# Designing a minibinder for bacterial citrate lyase acyl carrier protein

Target sequence: MEILNNAIAGTLESSDAQVQVFPQKGELNIHVESSVMNQYGRQIKLTAENTLKQLGVTEGKLIIIDKGALECTLKARIECAVFRSCGQSETNIPWEVL

Starting binder: GFKAARKLVAKFKKKNGKKKLIKKVAKKAGKLIKSSLSKKDRKKLLKKFKKSALQAISEEELLLEFRNFMKQIKKFGFKGSPESFFRRILQ

Folding the sequences together gives this model.
Amino acid sequence: MEILNNAIAGTLESSDAQVQVFPQKGELNIHVESSVMNQYGRQIKLTAENTLKQLGVTEGKLIIIDKGALECTLKARIECAVFRSCGQSETNIPWEVL
Amino acid sequence: GFKAARKLVAKFKKKNGKKKLIKKVAKKAGKLIKSSLSKKDRKKLLKKFKKSALQAISEEELLLEFRNFMKQIKKFGFKGSPESFFRRILQ
Repeated sequence: MEILNNAIAGTLESSDAQVQVFPQKGELNIHVESSVMNQYGRQIKLTAENTLKQLGVTEGKLIIIDKGALECTLKARIECAVFRSCGQSETNIPWEVL
Repeated sequence: GFKAARKLVAKFKKKNGKKKLIKKVAKKAGKLIKSSLSKKDRKKLLKKFKKSALQAISEEELLLEFRNFMKQIKKFGFKGSPESFFRRILQ
């Protein structure tokens, strides 16, 4: 999949994460802000990288604001933001790879 | 494993009842996780779910929210399957 437009998913509620995605050529850039950065910052970034790899996303910029999300929640927010960014959130969700 | 959830989403969307469905899902989940989470943590989890699910713009996005929510409540004491959870609401 490819990030074609700006998109956002998730909330700033406790135990959630907000994920913003932006088109960007030539690289994959992931910025993380977390209320638990010292303990989980590497795991958050690894989860984001693995999720994007599973979706076949190799380019773009992500801004993740984490308020203590479970891994499954963070993954879901990244997936939804990517799907929204390329118009696939309404009918073309690839359930079989999720 | 998501047949009942898909039926519910289709049924309530046609009746413009998305908010009502989300409230029913949250209420049922709250009862199931009551022994595993404090009242404060339960309220936070349910508020987060309701807020994010209301932002869904399609049936497929709402089903993604439900899938994520089922994974969350399984961590907090829900022992059944997502199919059984949604089938009980469908009835």

All structures and binding effects described here are computed predictions, not measurements.

## Variant 1: L45I

Leu45, in the binder's third helix, has no steady contact with the target. With isoleucine there, the design is expected to be a much stronger binder, and it becomes the current lead. Ile45 makes no steady contact either, so the contacts leave the gain unexplained. The branched side chain may alter how the helix packs within the binder.

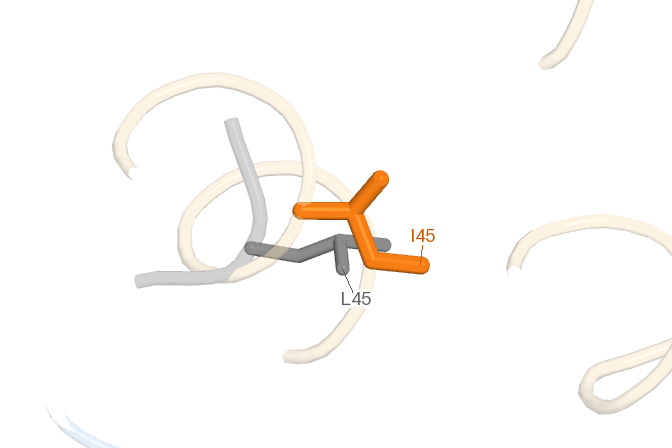
L45I, with no target residue near enough to draw; close-ups show old side chains in gray, new ones in orange and target residues in blue. Here and below, any dashes link polar atoms that lie close in one sampled model; the text follows the consensus of the predictions, so the two can differ.

## Variant 2: K48E

Binder Lys48, in helix 3, hydrogen-bonds to target Ser15 and rests against Ser15 and Asp16. The calculation disfavors the charge reversal. Glu48 forms a salt bridge with target Arg77, and binder Lys44 now touches Ser15, but the hydrogen bonds from position 48 are gone. Their loss, along with repulsion from nearby Asp16, probably outweighs the new bridge. Lys48 stays.

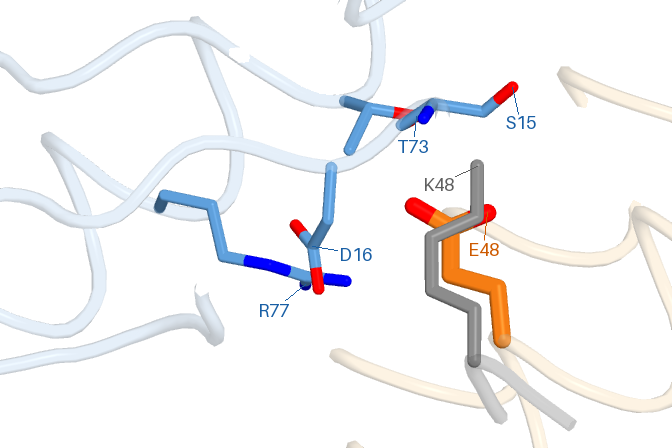
K48E with target Ser15, Asp16, Thr73 and Arg77.

## Variant 3: R6A

Arg6, in the binder's first helix, only grazes target Trp95. Shortening it to alanine is favored by the calculation, and the current lead now carries L45I and R6A.

The binder shifts on the target, bringing its Ala6 and Lys3 against Trp95. Binder Lys48 gives up Asp16 and the Ser15 backbone for target Leu70 and the Gly68 backbone, while binder Lys47 loses its salt bridge with Glu13. A small nonpolar side chain plausibly lets helix 1 settle closer to the tryptophan ring.

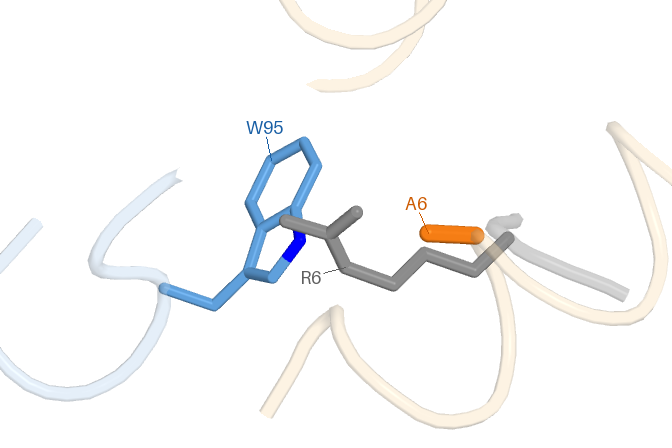
R6A beside target Trp95, with the old binder superimposed on the new pose.

## Variant 4: Q55E

In helix 3, binder Gln55 lies against target Glu13 and hydrogen-bonds to the backbone of Ser14. The glutamate variant is expected to be a far weaker binder and is dropped. No reliable bound arrangement emerges for it. Glutamate has nearly the same shape as glutamine, so the likely trouble is a negative charge beside Glu13, or the loss of the amide as a hydrogen-bond donor.

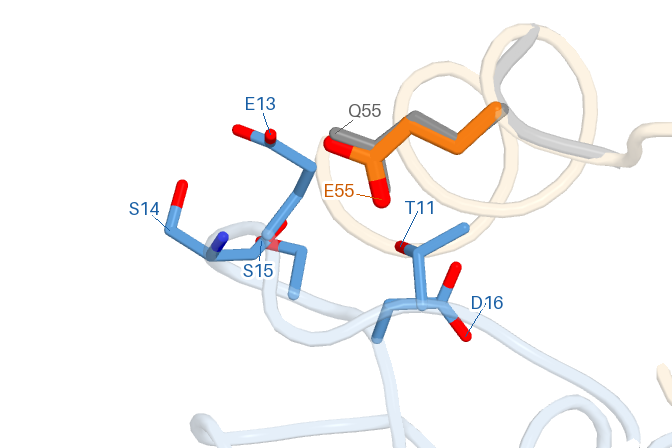
Q55E overlaid on the earlier pose, near target Glu13, Ser14 and Asp16.

## Variant 5: K3V, K51R and E61K

Binder Lys3 touches target Trp95, and Lys51 contacts Ser14 and Ser15, with a hydrogen bond to Ser14. Glu61, in helix 4, pairs with target Arg84, packs against Cys80 and hydrogen-bonds to the Gly10 backbone. The combination is strongly disfavored by the calculation, which cannot place the binder with confidence. A lysine facing Arg84 is a reasonable suspect, although the substitutions cannot be judged separately here. None is kept.

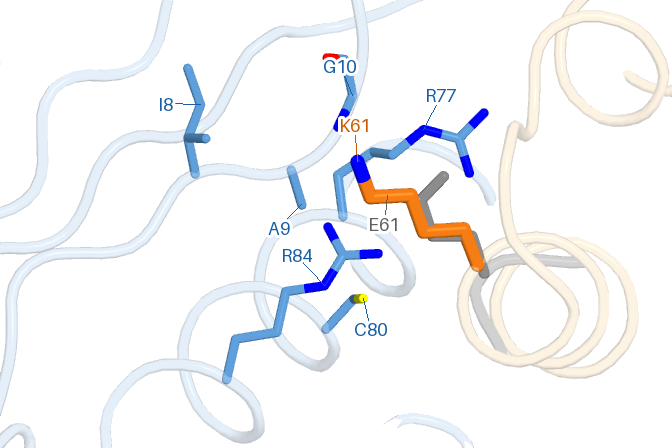
E61K superimposed on the earlier pose, with target Gly10, Arg77, Cys80 and Arg84.

## Variant 6: F2A

Phe2, near the start of the binder, leans on target Trp95. Alanine here is expected to make a weaker binder, so Phe2 remains. Ala2 hardly reaches the tryptophan, and binder Leu64 also loses touch with it, although Ile45 picks up target Leu70. The aromatic ring probably helps hold together the nonpolar cluster around Trp95.

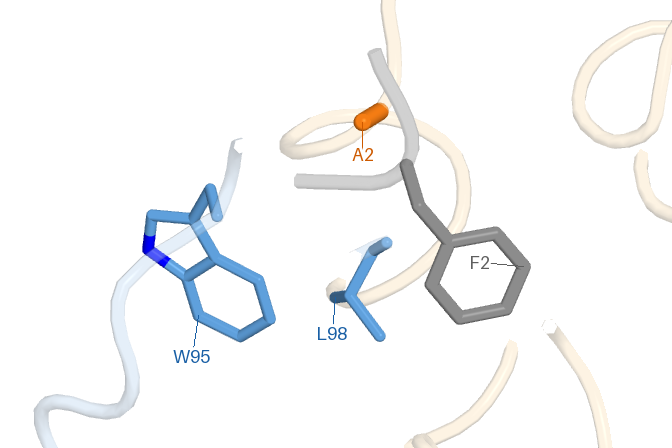
F2A with target Trp95 and Leu98.

## Variant 7: E60D

Binder Glu60, in helix 4, sits against target Ile93 and Glu90, close to the latter's negative charge. The calculation rates aspartate about equally, and the current lead is unchanged. Asp60 keeps Ile93 and trades Glu90 for a salt bridge with target Arg84, against which binder Glu61 now also packs. The charges look better matched, but lost packing on Glu90 may cancel the benefit.

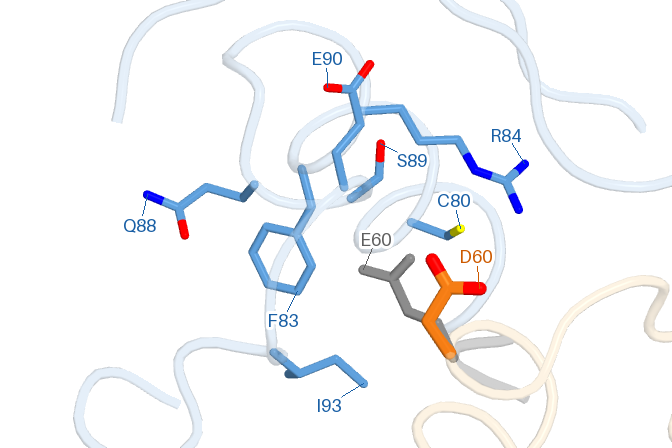
E60D among target Phe83, Arg84, Glu90 and Ile93.

## Variant 8: E65R

Further along helix 4, binder Glu65 contacts and hydrogen-bonds to target Thr73 and forms a salt bridge with Arg77. A far weaker binder is expected with arginine, and the substitution is discarded. The model finds no dependable binding pose, plausibly because a long, positive side chain would crowd and repel Arg77.

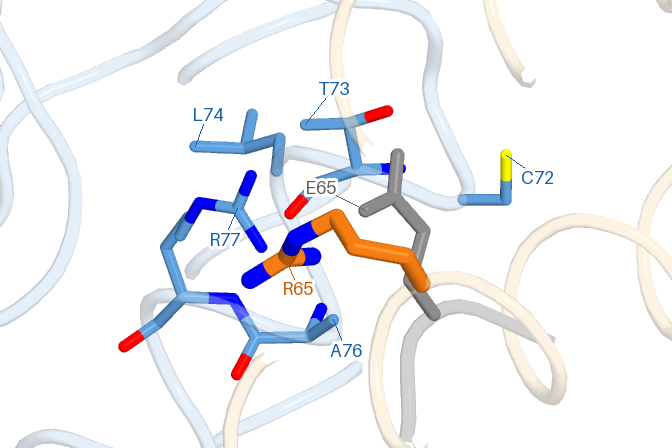
E65R laid onto the earlier pose, near target Thr73, Ala76 and Arg77.

## Variant 9: F2D, F49M and E61R

Binder Phe2 rests on target Trp95, Phe49 in helix 3 just brushes Leu70, and Glu61 contacts Gly10, Cys80 and Arg84. The calculation heavily disfavors this set, leaving the binder's position uncertain and the current lead in place. An acid beside Trp95 and an arginine beside Arg84 could each do harm, and the effect of Met49 cannot be separated from theirs.

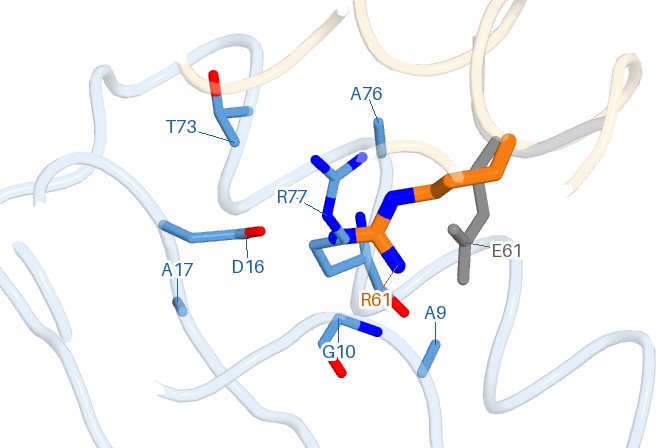
E61R overlaid on the earlier pose, with target Gly10, Asp16, Thr73 and Arg77.

## Variant 10: E61V

This variant changes only binder Glu61, the partner of target Arg84, Cys80 and the Gly10 backbone. It is expected to be a much weaker binder and is set aside. Its pose is unresolved. Valine's side chain can make neither the salt bridge nor the hydrogen bond, which suggests that this site needs the acid and that avoiding a positive charge is not enough.

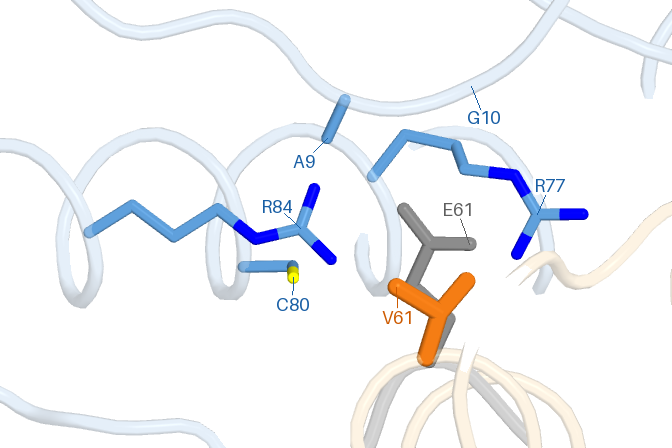
E61V placed on the earlier pose, near target Gly10, Cys80 and Arg84.

## Variant 11: K3E, F49G and E60K

Binder Lys3 lies on target Trp95, Phe49 skims Leu70, and Glu60 contacts Glu90 and Ile93. Together the substitutions are sharply disfavored by the calculation, and none carries forward. With no trustworthy complex to inspect, the cause is open. Glycine might destabilize helix 3, or Glu3 might be unwelcome near the target's Trp95 and acidic Glu96.

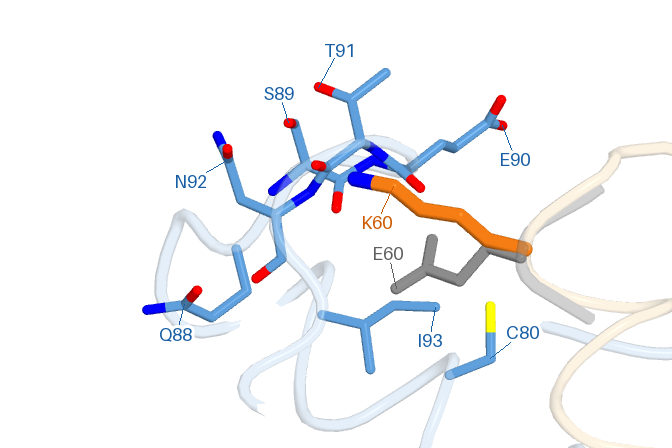
E60K superimposed on the earlier pose, beside target Glu90, Thr91 and Ile93.

## Variant 12: G1S, I57D and E65V

Binder Gly1 has no lasting target contact, and Ile57, in the loop before helix 4, barely reaches target Thr11. Glu65 engages Thr73 and Arg77. This variant is expected to be a stronger binder, and all three substitutions join the current lead.

Ser1 packs against target Trp95 and Glu96 and hydrogen-bonds to Glu96. Asp57 forms a salt bridge with Arg84, and Val65 rests on Ala76. Binder Glu61 takes over the bridge to Arg77, while Ile45 gains target Leu70. The acids thus still satisfy the target's arginines, which may free position 65 for nonpolar packing. No single substitution can be given the credit.

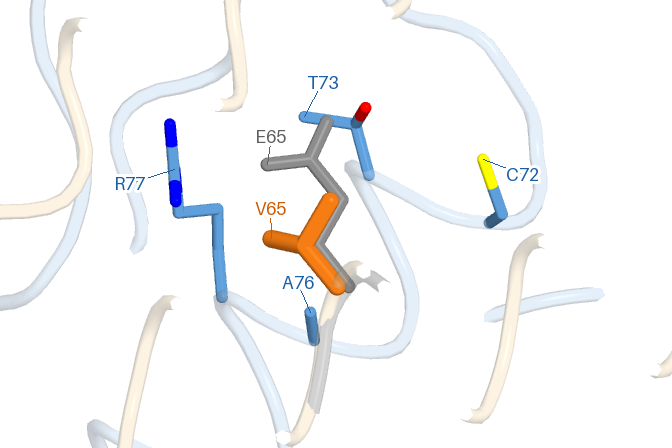
E65V with target Cys72, Thr73, Ala76 and Arg77.

## Variant 13: L64F

Binder Leu64, in helix 4, nestles among target Ala76, Glu79, Cys80, Phe83, Ile93 and Trp95. With phenylalanine, the design is expected to bind about as well, and leucine is retained. Phe64 touches the same residues. Elsewhere, binder Lys75 gains a salt bridge with target Glu71, and Ser1 slips off Trp95. This mostly nonpolar patch seems to accept a ring without rewarding the extra bulk.

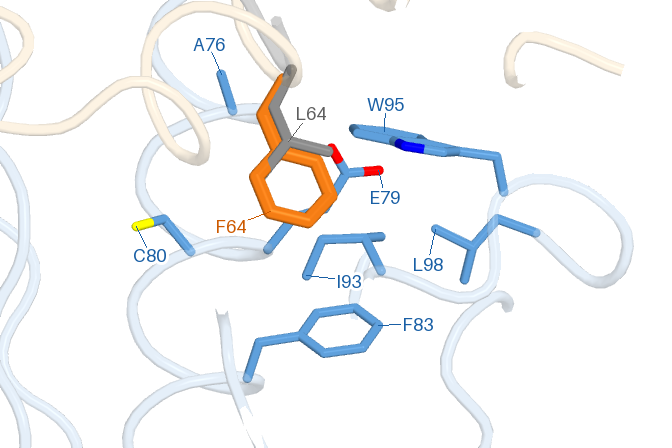
L64F among target Ala76, Cys80, Phe83, Ile93 and Trp95.

## Variant 14: F49Y, E61Q and L64E

Binder Phe49 lightly touches target Leu70, Glu61 bridges Arg77 and Arg84, and Leu64 fills the patch around Phe83. The result is expected to be a far weaker binder and is not kept. No convincing docked structure is found. Gln61 lacks the charge for salt bridges, and Glu64 would put an acid into nonpolar surroundings near target Glu79. Either could be responsible, and Tyr49 is not tested alone.

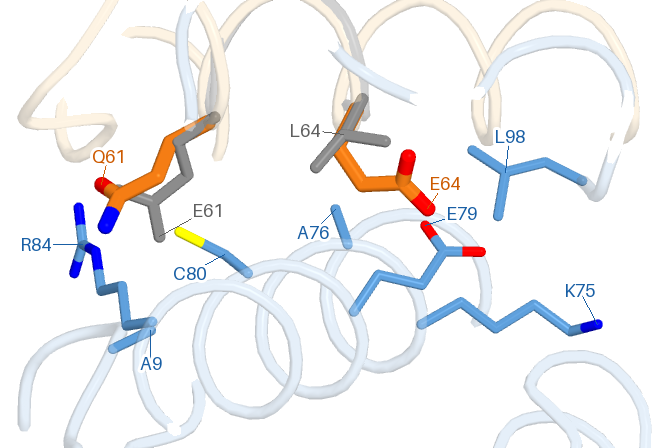
L64E and E61Q overlaid on the earlier pose, near target Ala76, Glu79, Cys80 and Arg84.

## Variant 15: A6G, E60K and F69Y

Binder Ala6 touches target Trp95, Glu60 lies along Glu90, Thr91 and Ile93, and Phe69 in helix 4 rests on Cys72. The calculation disfavors the combination, so the current lead stands.

Lys60 and Tyr69 keep the same packing partners, and binder Lys51 gains a hydrogen bond to the target's Ser14 backbone. Gly6, however, loses steady contact with Trp95. The missing methyl group and glycine's poor fit in helices are plausible causes, though neither is isolated. Removing the like-charge pairing with Glu90 does not rescue the set.

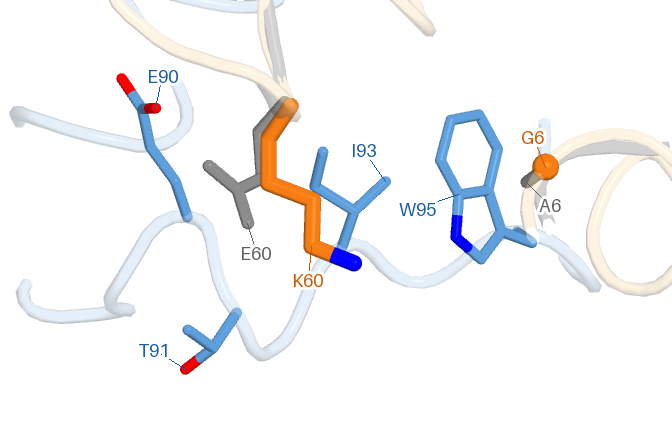
E60K and A6G with target Glu90, Thr91, Ile93 and Trp95.

## Variant 16: E61R

Binder Glu61 packs against target Arg77 and Cys80 and forms salt bridges with Arg77 and Arg84. Arginine on its own is strongly disfavored by the calculation, and Glu61 stays.

Arg61 still touches Cys80, but the bridges vanish and its positive charge sits near Arg84. Binder Val65 loses target Ala76 and Lys48 loses Ser15, while Gln55 gains hydrogen bonds to Glu13 and the Ser14 backbone. As with valine, losing the acid is the likely cause, here compounded by repulsion.

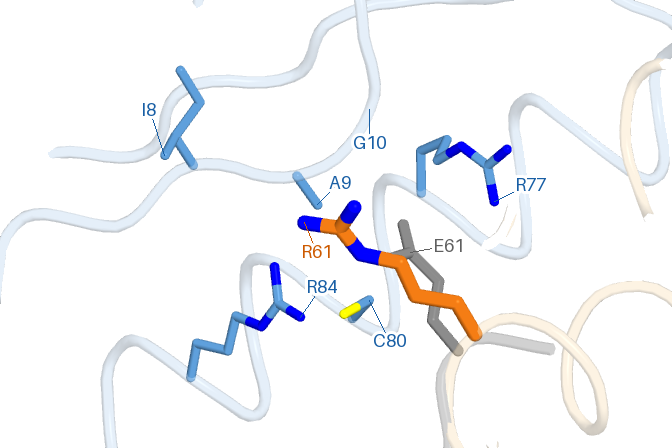
E61R with target Gly10, Arg77, Cys80 and Arg84.

## The final design

Variant 12 is the best overall, carrying G1S, R6A, L45I, I57D and E65V. It is expected to be a much stronger binder than the starting design, and its interface is modelled with confidence.

Final sequence: SFKAAAKLVAKFKKKNGKKKLIKKVAKKAGKLIKSSLSKKDRKKILKKFKKSALQADSEEELLLVFRNFMKQIKKFGFKGSPESFFRRILQ

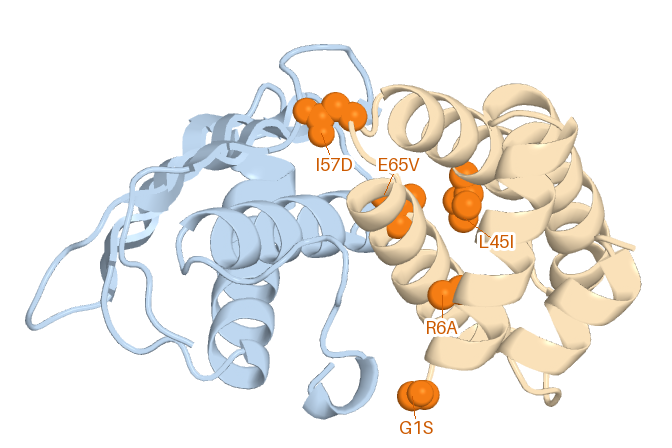
The final complex, with the target in pale blue, the binder in pale orange and side chains that differ from the start as orange spheres.

## What this target wants from a binder

The predictions favor acids facing target Arg77 and Arg84. Binder Glu61 has the clearest support, since every variant replacing it is strongly disfavored, and Asp57 also pairs with Arg84. Nearby, position 60 accepts glutamate or aspartate.

They also favor nonpolar cover for target Trp95 and the patch around Phe83: an aromatic ring at binder position 2, a small alanine at 6, and leucine or phenylalanine at 64. Valine at 65 fits against target Ala76 when accompanied by Ser1 and Asp57. Isoleucine is preferred to leucine at 45, for reasons the contacts do not reveal.

Along the target's stretch from Glu13 to Asp16, the predictions favor hydrogen-bond donors such as binder Lys48 and Gln55. The choices to avoid are glutamate at 48 or 55, arginine at 61 or 65, and any loss of the acid at 61 or the ring at 2.